# Mutating an antibody Fv against an SGNH hydrolase domain-containing protein

The target is an SGNH hydrolase domain-containing protein from Pseudomonadota.

Target sequence: MYFPGKEHLTGQSFADTYAAEYTKVVCAIAENRPVYIVKPIPEMLFNIYKGLNLHKRIFQYSSDITVSLQDYERRTRVANHAIEVAAKQCNAKVIDPTPYLCPNGQCMGSRDGVPLYYDDNHLVDAGNEQLKGLFNGIIEQI

Starting heavy (HC) and light (LC) chains, each numbered sequentially: VH: QVQLQQSGADLVRPGASVKLSCTASGFIETISFIHWVKQRPEQGLEWIGRINTFLGSTKYAPKFQDKATLTADTSSNTAYLQLSSLTSEDTAVYYCGRANGSISWGQGTTLTVSS VL: DIVMTQSQKLMSTSVGDRVSITCKASQIVDDRLAWYQQKPGQSPKPLIYLAEERQTGVPDRFTGSGSGTDFTLTINNVQSDDLADYFCLQHYRNPLTFGAGTKLELK

Here is the predicted structure of the unmutated complex.
């Protein structure tokens, strides 16, 4: 959304401008219904499904592939700020997958040698199972 | 943050209409929803409705559908509650509020409807 | 309309006590439940939103809990400044509806 006469504010903070525009969209959706906003899942540095198999073959002692929660937070800062602002203004609930996907501060690409991602940003069934508890509460309330 | 300043106390006659104002300290179109509530000492708080300041769309509680009209004017950063066909039952304190997690209210406007 | 019931209209307490104020919704409101404090002549002050989230500036001795239909506001280590009326609000479905309030007073 363009706001005439507000160019000096938008020029000072892209993140704040993005949050304001995102909020308008969310509040339009929220006019007639409760809204739930899911934060982005962590993105991996490479294709986990292919990379994990090669890693296991080479090293024999599997270590899981991870991206730090700190890296996730840095990469998603602008988007997650917008999500938090919109949630407060539009009566929307934030659903955060990171407690399930990032135990102990490490966002898991694999767990116990099993890939949780099909590529670098899409979960496989095993990855989706990590989120099962996150959505059970929502299903029970519907 | 954005604060809401409401118009002063008003004394009006039955049958009249009144327009209560709620002025934002910042750009009102950035607040999204502005809510209005009525409070009487023995009746508690009642939600009148809300306006989406960007879209101009409104929602009303059924009890207030034919009593209240909500508007907003972005050029003056002011939201309005118009109450029509006033009766003694409309004597109350009226609050406007902005969503920010919960709803944060202005200071209130006392309306007295008396012969 | 979703009816919000606060069965305790008046509660007597002492400074330093722990007090729990309850609110029950006639229908599921998920966690779209807020708590307010109001003192005579003042507008309602927000305390809790989304059932458990403290509004900015609210002391941590105020805690909210519950989901669905049954909600509780707990005040630990009650202070004299906490003597007020407390209301719940559901903002899950229009029309938004309030509890009738619970007055907290000194013994």
């Amino acid at each position: 959304m363009y706001f005439p006469g507000k160019e000096h504010l938008t020029g000072q903070s892209f993140a704040d401008t993005y949050a304001a525009e995102y909020t308008k969209v969310v509040c339009a959706i929220a006019e007639n219904r409760p809204v739930y906003i899911v934060k982005p899942i962590p993105e991996m540095l490479f294709n986990i499904y292919k990379g994990l198999n090669l890693h296991k073959r080479i090293f024999q002692y599997s270590s899981d592939i991870t991206v730090s929660l700190q890296d996730y937070e840095r990469r998603t800062r602008v988007a997650n700020h917008a999500i938090e602002v919109a949630a407060k203004q539009c009566n929307a609930k934030v659903i955060d997958p990171t407690p399930y996907l990032c135990p102990n501060g490490q966002c898991m690409g694999s767990r116990d040698g099993v890939p949780l991602y099909y590529d670098d940003n899409h979960l496989v069934d095993a990855g989706n199972e990590q989120l099962k508890g996150l959505f059970n509460g929502i299903i029970e309330q519907i | 943050q954005v604060q809401l300043q409401q118009s002063g106390a008003d004394l009006v006659r039955p049958g009249a209409s009144v327009k209560l104002s709620c002025t934002a300290s910042g750009f009102i179109e950035t607040i999204s929803f502005i809510h209005w509530v009525k409070q009487r000492p023995e009746q508690g708080l009642e939600w009148i409705g809300r306006i989406n300041t960007f879209l101009g769309s409104t929602k009303y509680a059924p009890k207030f559908q034919d009593k209240a009209t909500l508007t907003a004017d972005t050029s003056s950063n002011t939201a309005y509650l118009q109450l029509s066909s006033l009766t003694s039952e409309d004597t109350a304190v009226y609050y406007c509020g902005r969503a920010n997690g919960s709803i944060s209210w202005g200071q209130g406007t006392t309306l007295t409807v008396s012969s | 309309d979703i009816v919000m019931t606060q069965s305790q209209k008046l509660m007597s307490t002492s400074v330093g006590d722990r007090v729990s104020i309850t609110c029950k919704a006639s229908q599921i409101v998920d966690d779209r439940l807020a708590w307010y404090q109001q003192k005579p002549g003042q507008s309602p002050k927000p305390l809790i939103y989304l059932a458990e989230e403290r509004q900015t500036g609210v002391p941590d001795r105020f805690t909210g809990s519950g989901s669905g239909t049954d909600f509780t506001l707990t005040i630990n280590n009650v202070q004299s400044d906490d003597l007020a009326d407390y209301f719940c609000l559901q903002h899950y479905r229009n029309p938004l509806t309030f509890g009738a309030g619970t007055k907290l007073e000194l013994k």

All structures and binding effects described here come from prediction rather than measurement.

## HC F54→Y + HC A99→Q + LC R32→W

This combination is predicted to improve binding and becomes the reference, the design on which further mutations are made. LC R32 hydrogen-bonded to the backbone of target V35 and N91. Tryptophan instead spreads over target P34, Y36, N91, A92 and K93 and hydrogen-bonds to Y36. HC Q99 keeps alanine's packing on target Q89 and adds a hydrogen bond to N91, while HC Y54 rests on target K24 as phenylalanine did. The broad ring and the longer amide could both contribute.

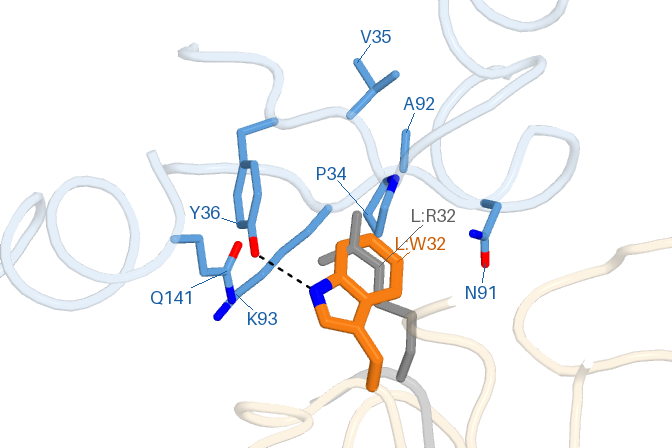
LC R32→W near target P34, Y36 and K93, with the old side chain gray, the new one orange and target residues blue. The close-ups each come from a single predicted structure, whose polar contacts are dashed; some don't hold up in repeat predictions, and the text doesn't count them.

## HC S32→P + HC S57→R + HC G101→D + LC D30→Q

Scoring these mutations suggests far poorer predicted binding, with no reliable bound arrangement. In the reference, HC S32 touches target C27, HC S57 hydrogen-bonds to target E31, and LC D30 to target Q141. HC G101 makes a backbone-to-backbone hydrogen bond with target K88, a close approach that a side chain might disturb.

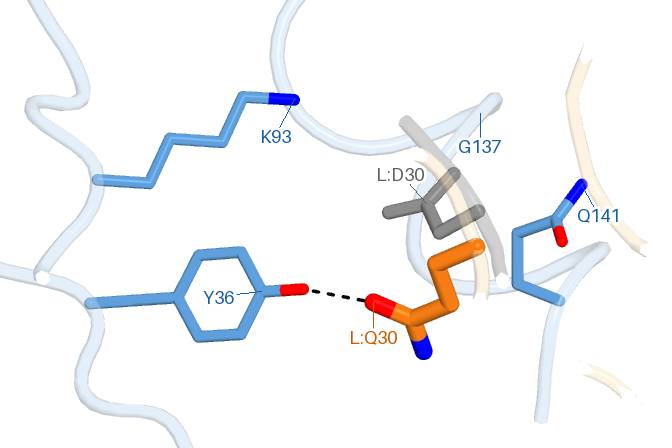
LC D30→Q near target Y36 and Q141.

## HC K59→E + HC Q99→E + HC G101→D

With these mutations, the modelled association seems to deteriorate sharply, and the Fv finds no convincing position. Acids replace residues that hydrogen-bonded to target N32, N91 and K88, respectively. Carboxylates cannot donate hydrogen bonds as lysine and glutamine do, and neighbouring acids in CDR-H3 may repel each other.

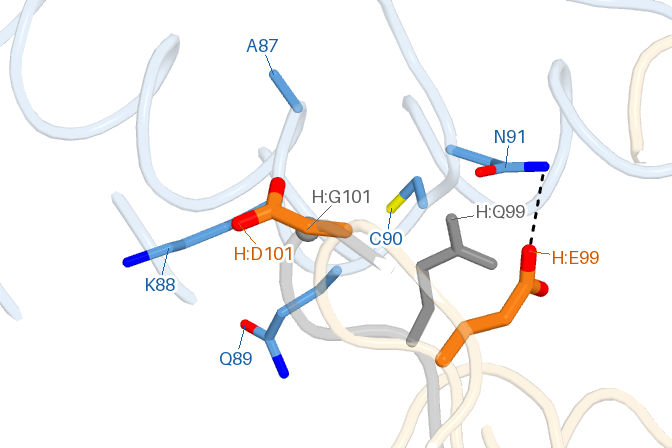
HC Q99→E + HC G101→D near target K88, Q89 and N91.

## HC I28→T + HC I31→V + LC H91→T

This variant is predicted to have little effect on binding, so the reference stays. Neither HC position touches the target steadily, before or after. LC T91 reproduces histidine's backbone and side-chain hydrogen bonds to target N91, suggesting that a small hydroxyl is enough here.

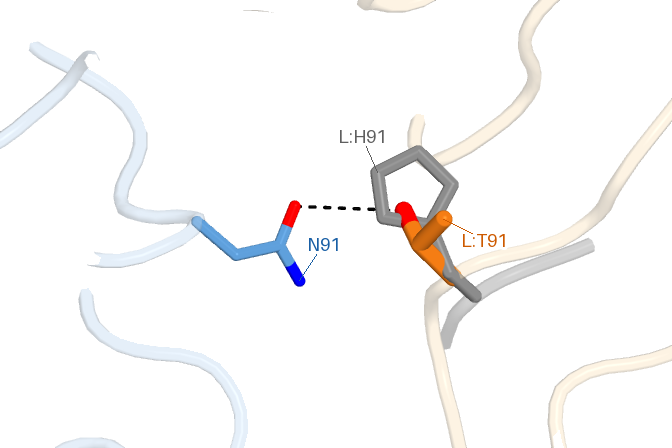
LC H91→T beside target N91.

## HC S32→Y + HC R50→S + HC K59→Y + HC G101→E

Scoring this set suggests much poorer predicted binding, without a dependable model of the complex. HC R50 formed a salt bridge with target E31 and hydrogen-bonded to its backbone; serine is uncharged and probably too short to substitute. The residues meeting target C27, N32 and K88 also change, so the cause cannot be singled out.

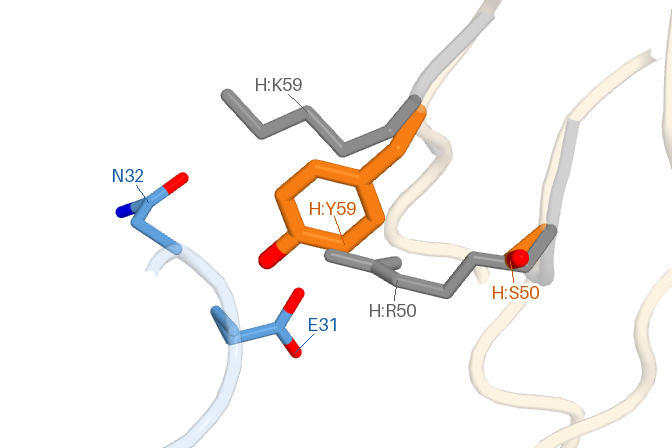
HC K59→Y + HC R50→S overlaid on the reference pose, near target E31 and N32.

## HC I28→T + HC I31→V + HC S32→G

Here the computed association seems to hold, and the reference is kept. Glycine loses most of HC S32's packing on target C27, but HC Y54 now reaches that cysteine, perhaps compensating. HC V31 grazes target Q89, and HC T28 stays out of contact.

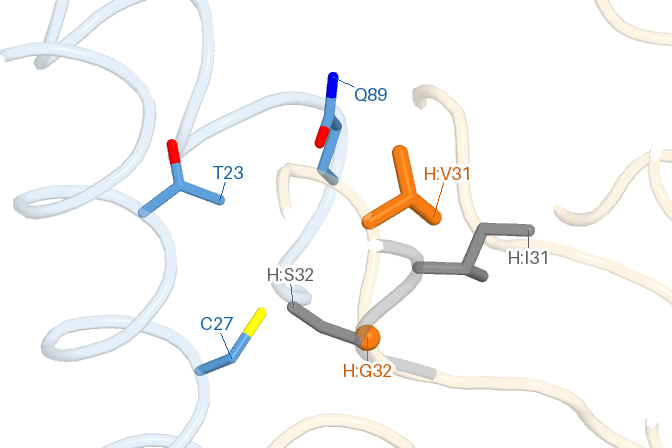
HC S32→G + HC I31→V near target C27 and Q89.

## HC S32→F + HC N52→Y + LC D30→S + LC W32→L

These mutations are predicted to weaken binding, although both new rings gain contacts. HC F32 extends from target C27 to T23, K24 and Q89. HC Y52 trades asparagine's hydrogen bond to target E31 for one to the K24 backbone and packs along that helix. LC S30 still bonds to target Q141.

LC L32, however, only brushes target N91 and K93, giving up tryptophan's broad coverage, and HC Q99 loses its bond to N91. The losses apparently outweigh the added packing.

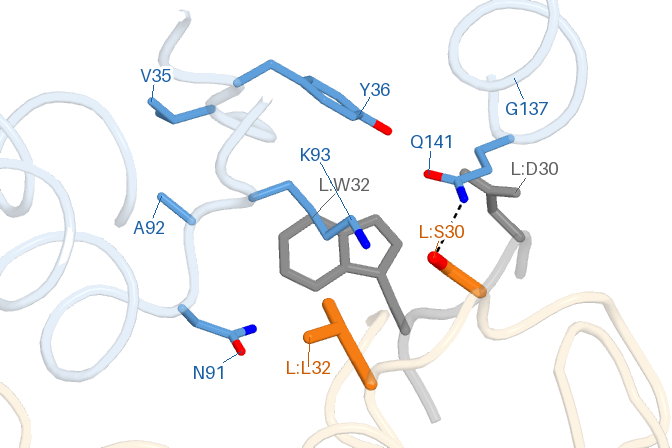
LC W32→L + LC D30→S near target Y36, K93 and Q141.

## HC N52→D + HC N100→S + LC Y92→D

Scoring this variant suggests far poorer predicted binding, and its placement is uncertain. HC N52 hydrogen-bonded to target E31, which would probably repel an aspartate. LC D92 removes the ring that lay on the nonpolar target P34. HC N100 bonded to target K88 through its backbone, which serine could in principle also do.

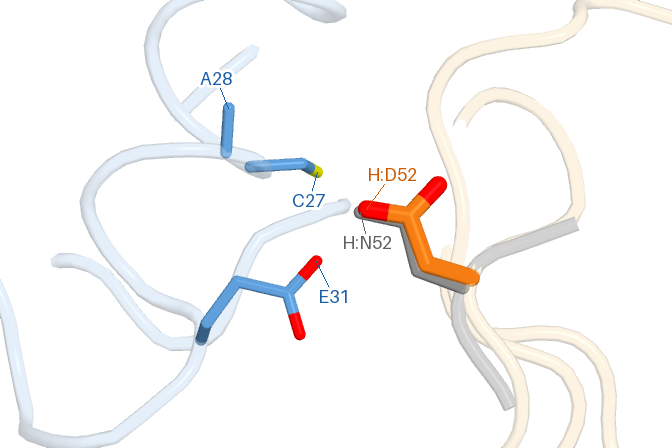
HC N52→D overlaid on the reference pose, near target C27 and E31.

## HC Y54→W + HC S57→E + LC D30→R

With these changes, the predicted association seems to deteriorate. HC W54 adds target T23 to its packing on K24, and LC R30 reaches target I142 but loses aspartate's hydrogen bond to Q141. HC E57 replaces serine's hydrogen bond to target E31 with contact between like charges, a plausible penalty. HC Q99 also loses its bond to target N91.

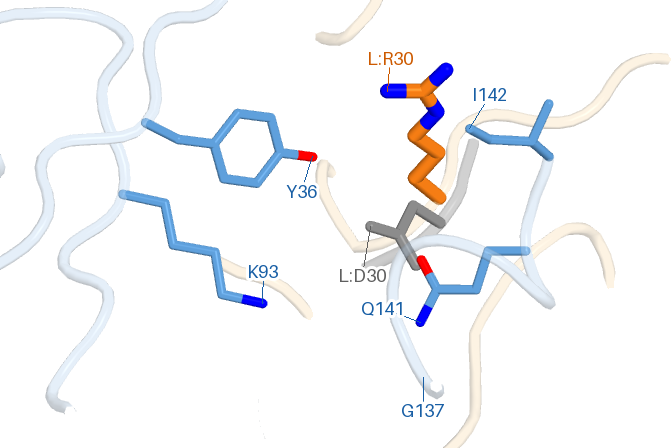
LC D30→R near target Q141 and I142.

## HC T30→Y + HC N52→Y + HC Q99→L

This trio is predicted to weaken binding greatly, leaving no trustworthy bound structure. HC T30 only skimmed target K24, whereas HC N52 and Q99 hydrogen-bonded to target E31 and N91. Leucine's side chain cannot hydrogen-bond, and the tyrosines may crowd each other, although HC Y52 found room in an earlier variant.

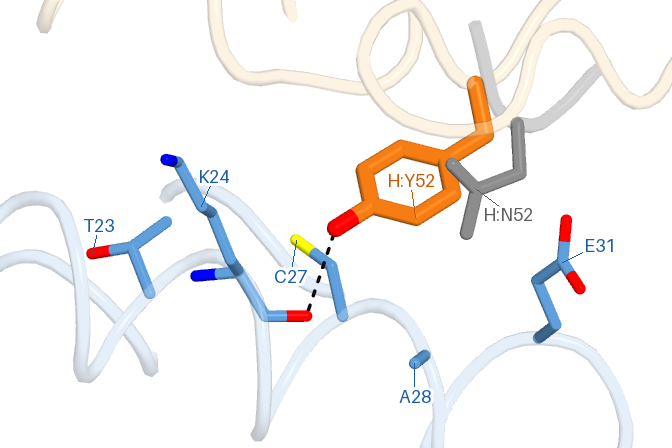
HC N52→Y near target K24, C27 and E31.

## LC D31→E + LC Y49→T + LC L50→Y

Scoring these mutations suggests essentially unchanged predicted binding, and they are not carried forward. LC E31 preserves the salt bridge to target K93 and reaches far enough to hydrogen-bond to Y36. LC Y50 keeps leucine's packing on K93 and adds a bond to the target A92 backbone. These gains may be offset by HC Q99 losing its bond to target N91 and LC T49 giving up a faint contact with target K88.

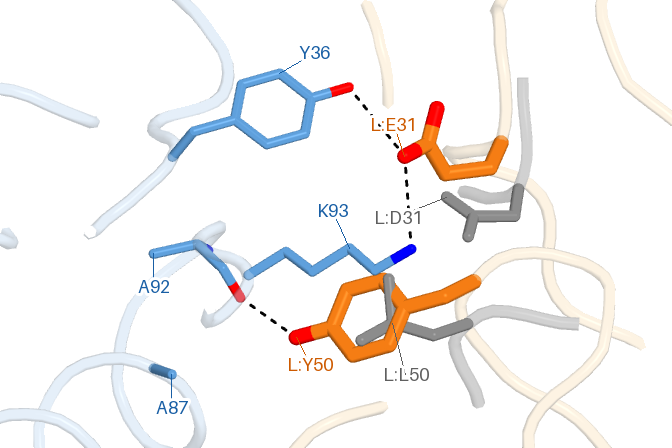
LC D31→E + LC L50→Y near target Y36, A92 and K93.

## HC T30→E + HC S57→E + LC W32→E

With these glutamates, the modelled association seems to deteriorate severely, and no clear binding position emerges. HC T30's contact with target K24 was marginal, but HC S57→E again puts an acid where serine bonded to target E31. At LC 32, a possible attraction to target K93 is unlikely to replace tryptophan's packing on P34 and Y36.

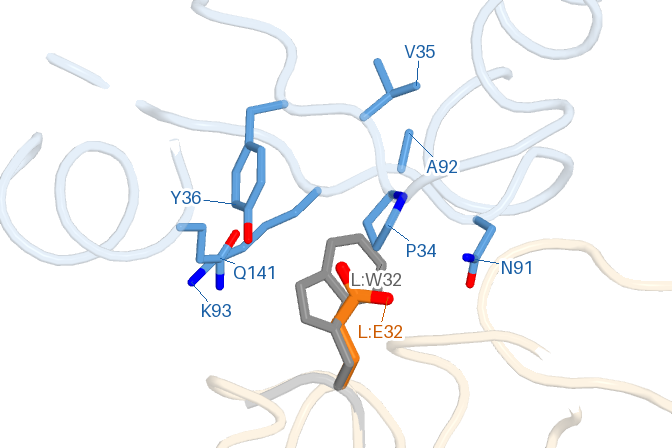
LC W32→E overlaid on the reference pose, near target P34, Y36 and K93.

## HC N52→K + LC D30→S + LC W32→I + LC Y92→I

This set is predicted to weaken binding drastically, with no well-defined complex. LC W32 and Y92 both lay against target P34, and branched isoleucines probably cannot reproduce their flat surfaces. Lysine at HC 52 complements target E31 in charge but may fit worse than asparagine. LC S30 previously kept the bond to target Q141, making it a less likely cause.

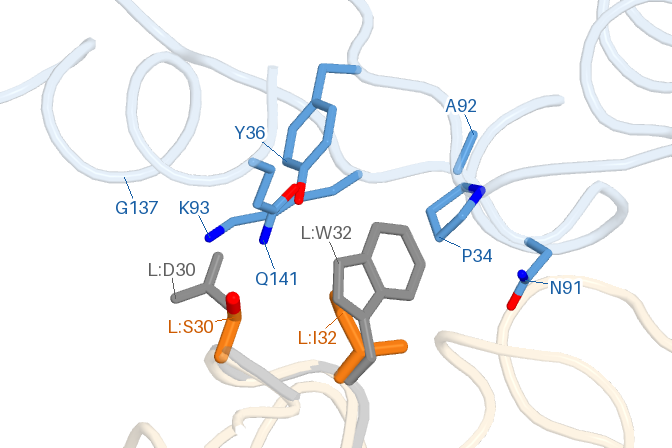
LC W32→I + LC D30→S overlaid on the reference pose, near target P34, Y36 and Q141.

## HC I31→V + HC F33→R + HC S102→G + LC H91→T

Scoring this variant suggests better predicted binding, and it becomes the reference. HC F33 packed on target C27, A30, E31 and C90. Arginine keeps the cysteine contacts and hydrogen-bonds to the backbone of C27 and A30, where carbonyls near a helix end suit its guanidinium group. LC T91 retains the bonds to target N91, while LC W32 shifts its hydrogen bond from target Y36 to the N91 backbone.

HC I31→V and LC H91→T were part of an earlier neutral variant, so arginine is the likeliest source of the gain. HC G102 makes no steady contact, but could help through loop shape.

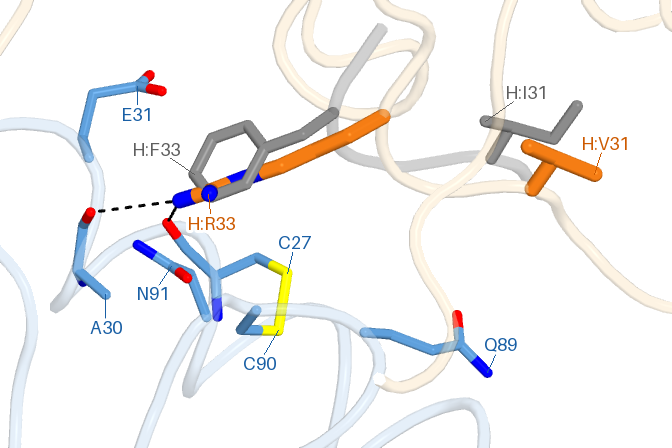
HC F33→R + HC I31→V near target C27, A30 and C90.

## HC L55→G + HC G101→P + LC D30→E + LC Y92→S

With these mutations, the computed association seems to deteriorate greatly. HC G55 abandons leucine's packing on target A28, and LC S92 hardly reaches target P34. HC P101, which has no backbone NH, touches target K88 but loses glycine's hydrogen bond. HC Q99 and LC W32 also lose their bonds to target N91. LC E30 strengthens a faint contact with target Y36 into a hydrogen bond, apparently too little to compensate.

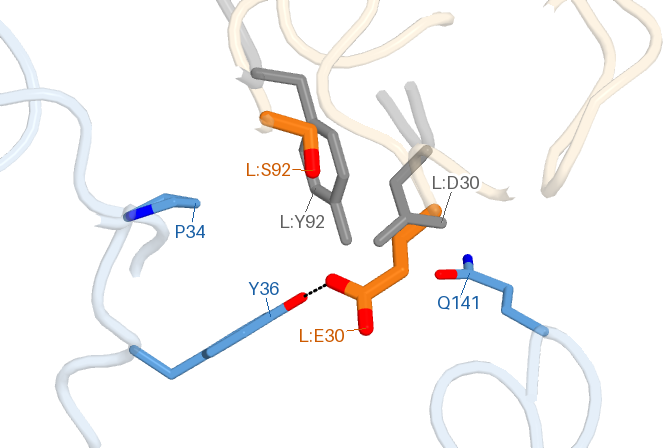
LC D30→E + LC Y92→S near target P34, Y36 and Q141.

## HC I28→T + HC N100→Y + LC W32→F + LC E52→S

This variant is predicted to leave binding about the same and is not adopted. LC F32 still covers target P34 and Y36, though it loses tryptophan's K93 packing and N91 backbone bond. HC Y100 packs on target K88 and Q89, which asparagine only grazed, possibly balancing that loss. HC 28 and LC 52 make no steady contact in either form.

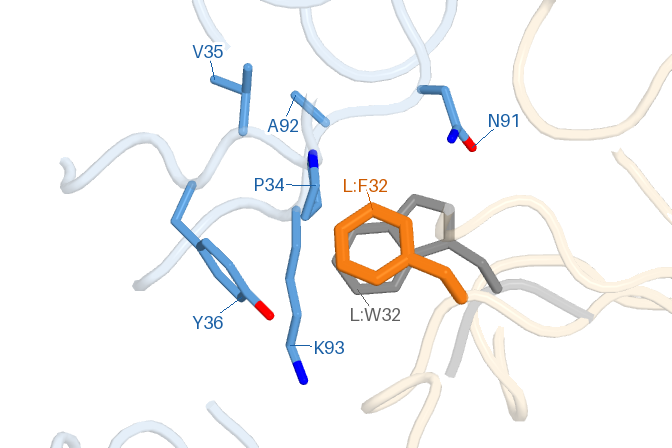
LC W32→F near target P34, Y36 and N91.

## The final design and what the target favors

The best design carries HC I31→V + HC F33→R + HC F54→Y + HC A99→Q + HC S102→G + LC R32→W + LC H91→T. It is predicted to bind far better than the starting Fv, with moderate confidence in the modelled interface.

Final sequences: VH: QVQLQQSGADLVRPGASVKLSCTASGFIETVSRIHWVKQRPEQGLEWIGRINTYLGSTKYAPKFQDKATLTADTSSNTAYLQLSSLTSEDTAVYYCGRQNGGISWGQGTTLTVSS VL: DIVMTQSQKLMSTSVGDRVSITCKASQIVDDWLAWYQQKPGQSPKPLIYLAEERQTGVPDRFTGSGSGTDFTLTINNVQSDDLADYFCLQTYRNPLTFGAGTKLELK

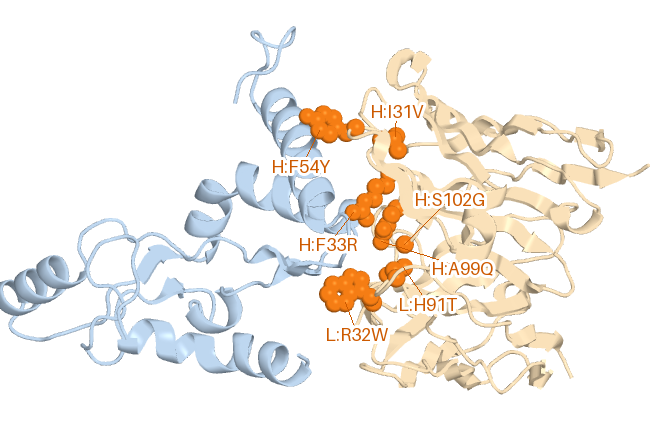
The final complex, with the target pale blue, the binder pale orange and side chains differing from the start as orange spheres.

Because mutations came in groups, individual preferences remain inferences. The predictions favor aromatic rings at LC 32 and LC 92 over target P34, with tryptophan at LC 32 also covering Y36 and K93. They favor an acid at LC 31 facing target K93, and hydrogen-bonding side chains at HC 99 and LC 91 for target N91.

Around target C27 to N32, the predictions favor arginine at HC 33 for the backbone, HC R50 and S57 for E31, and HC K59 for N32. HC Y54 and L55 supply packing on target K24 and A28.

The predictions argue against acids at HC 52 or 57 near target E31, and against losing the LC rings. HC N52 and G101 are best retained, since every variant replacing either fared worse. Extra contacts elsewhere did not make up for disturbing this core.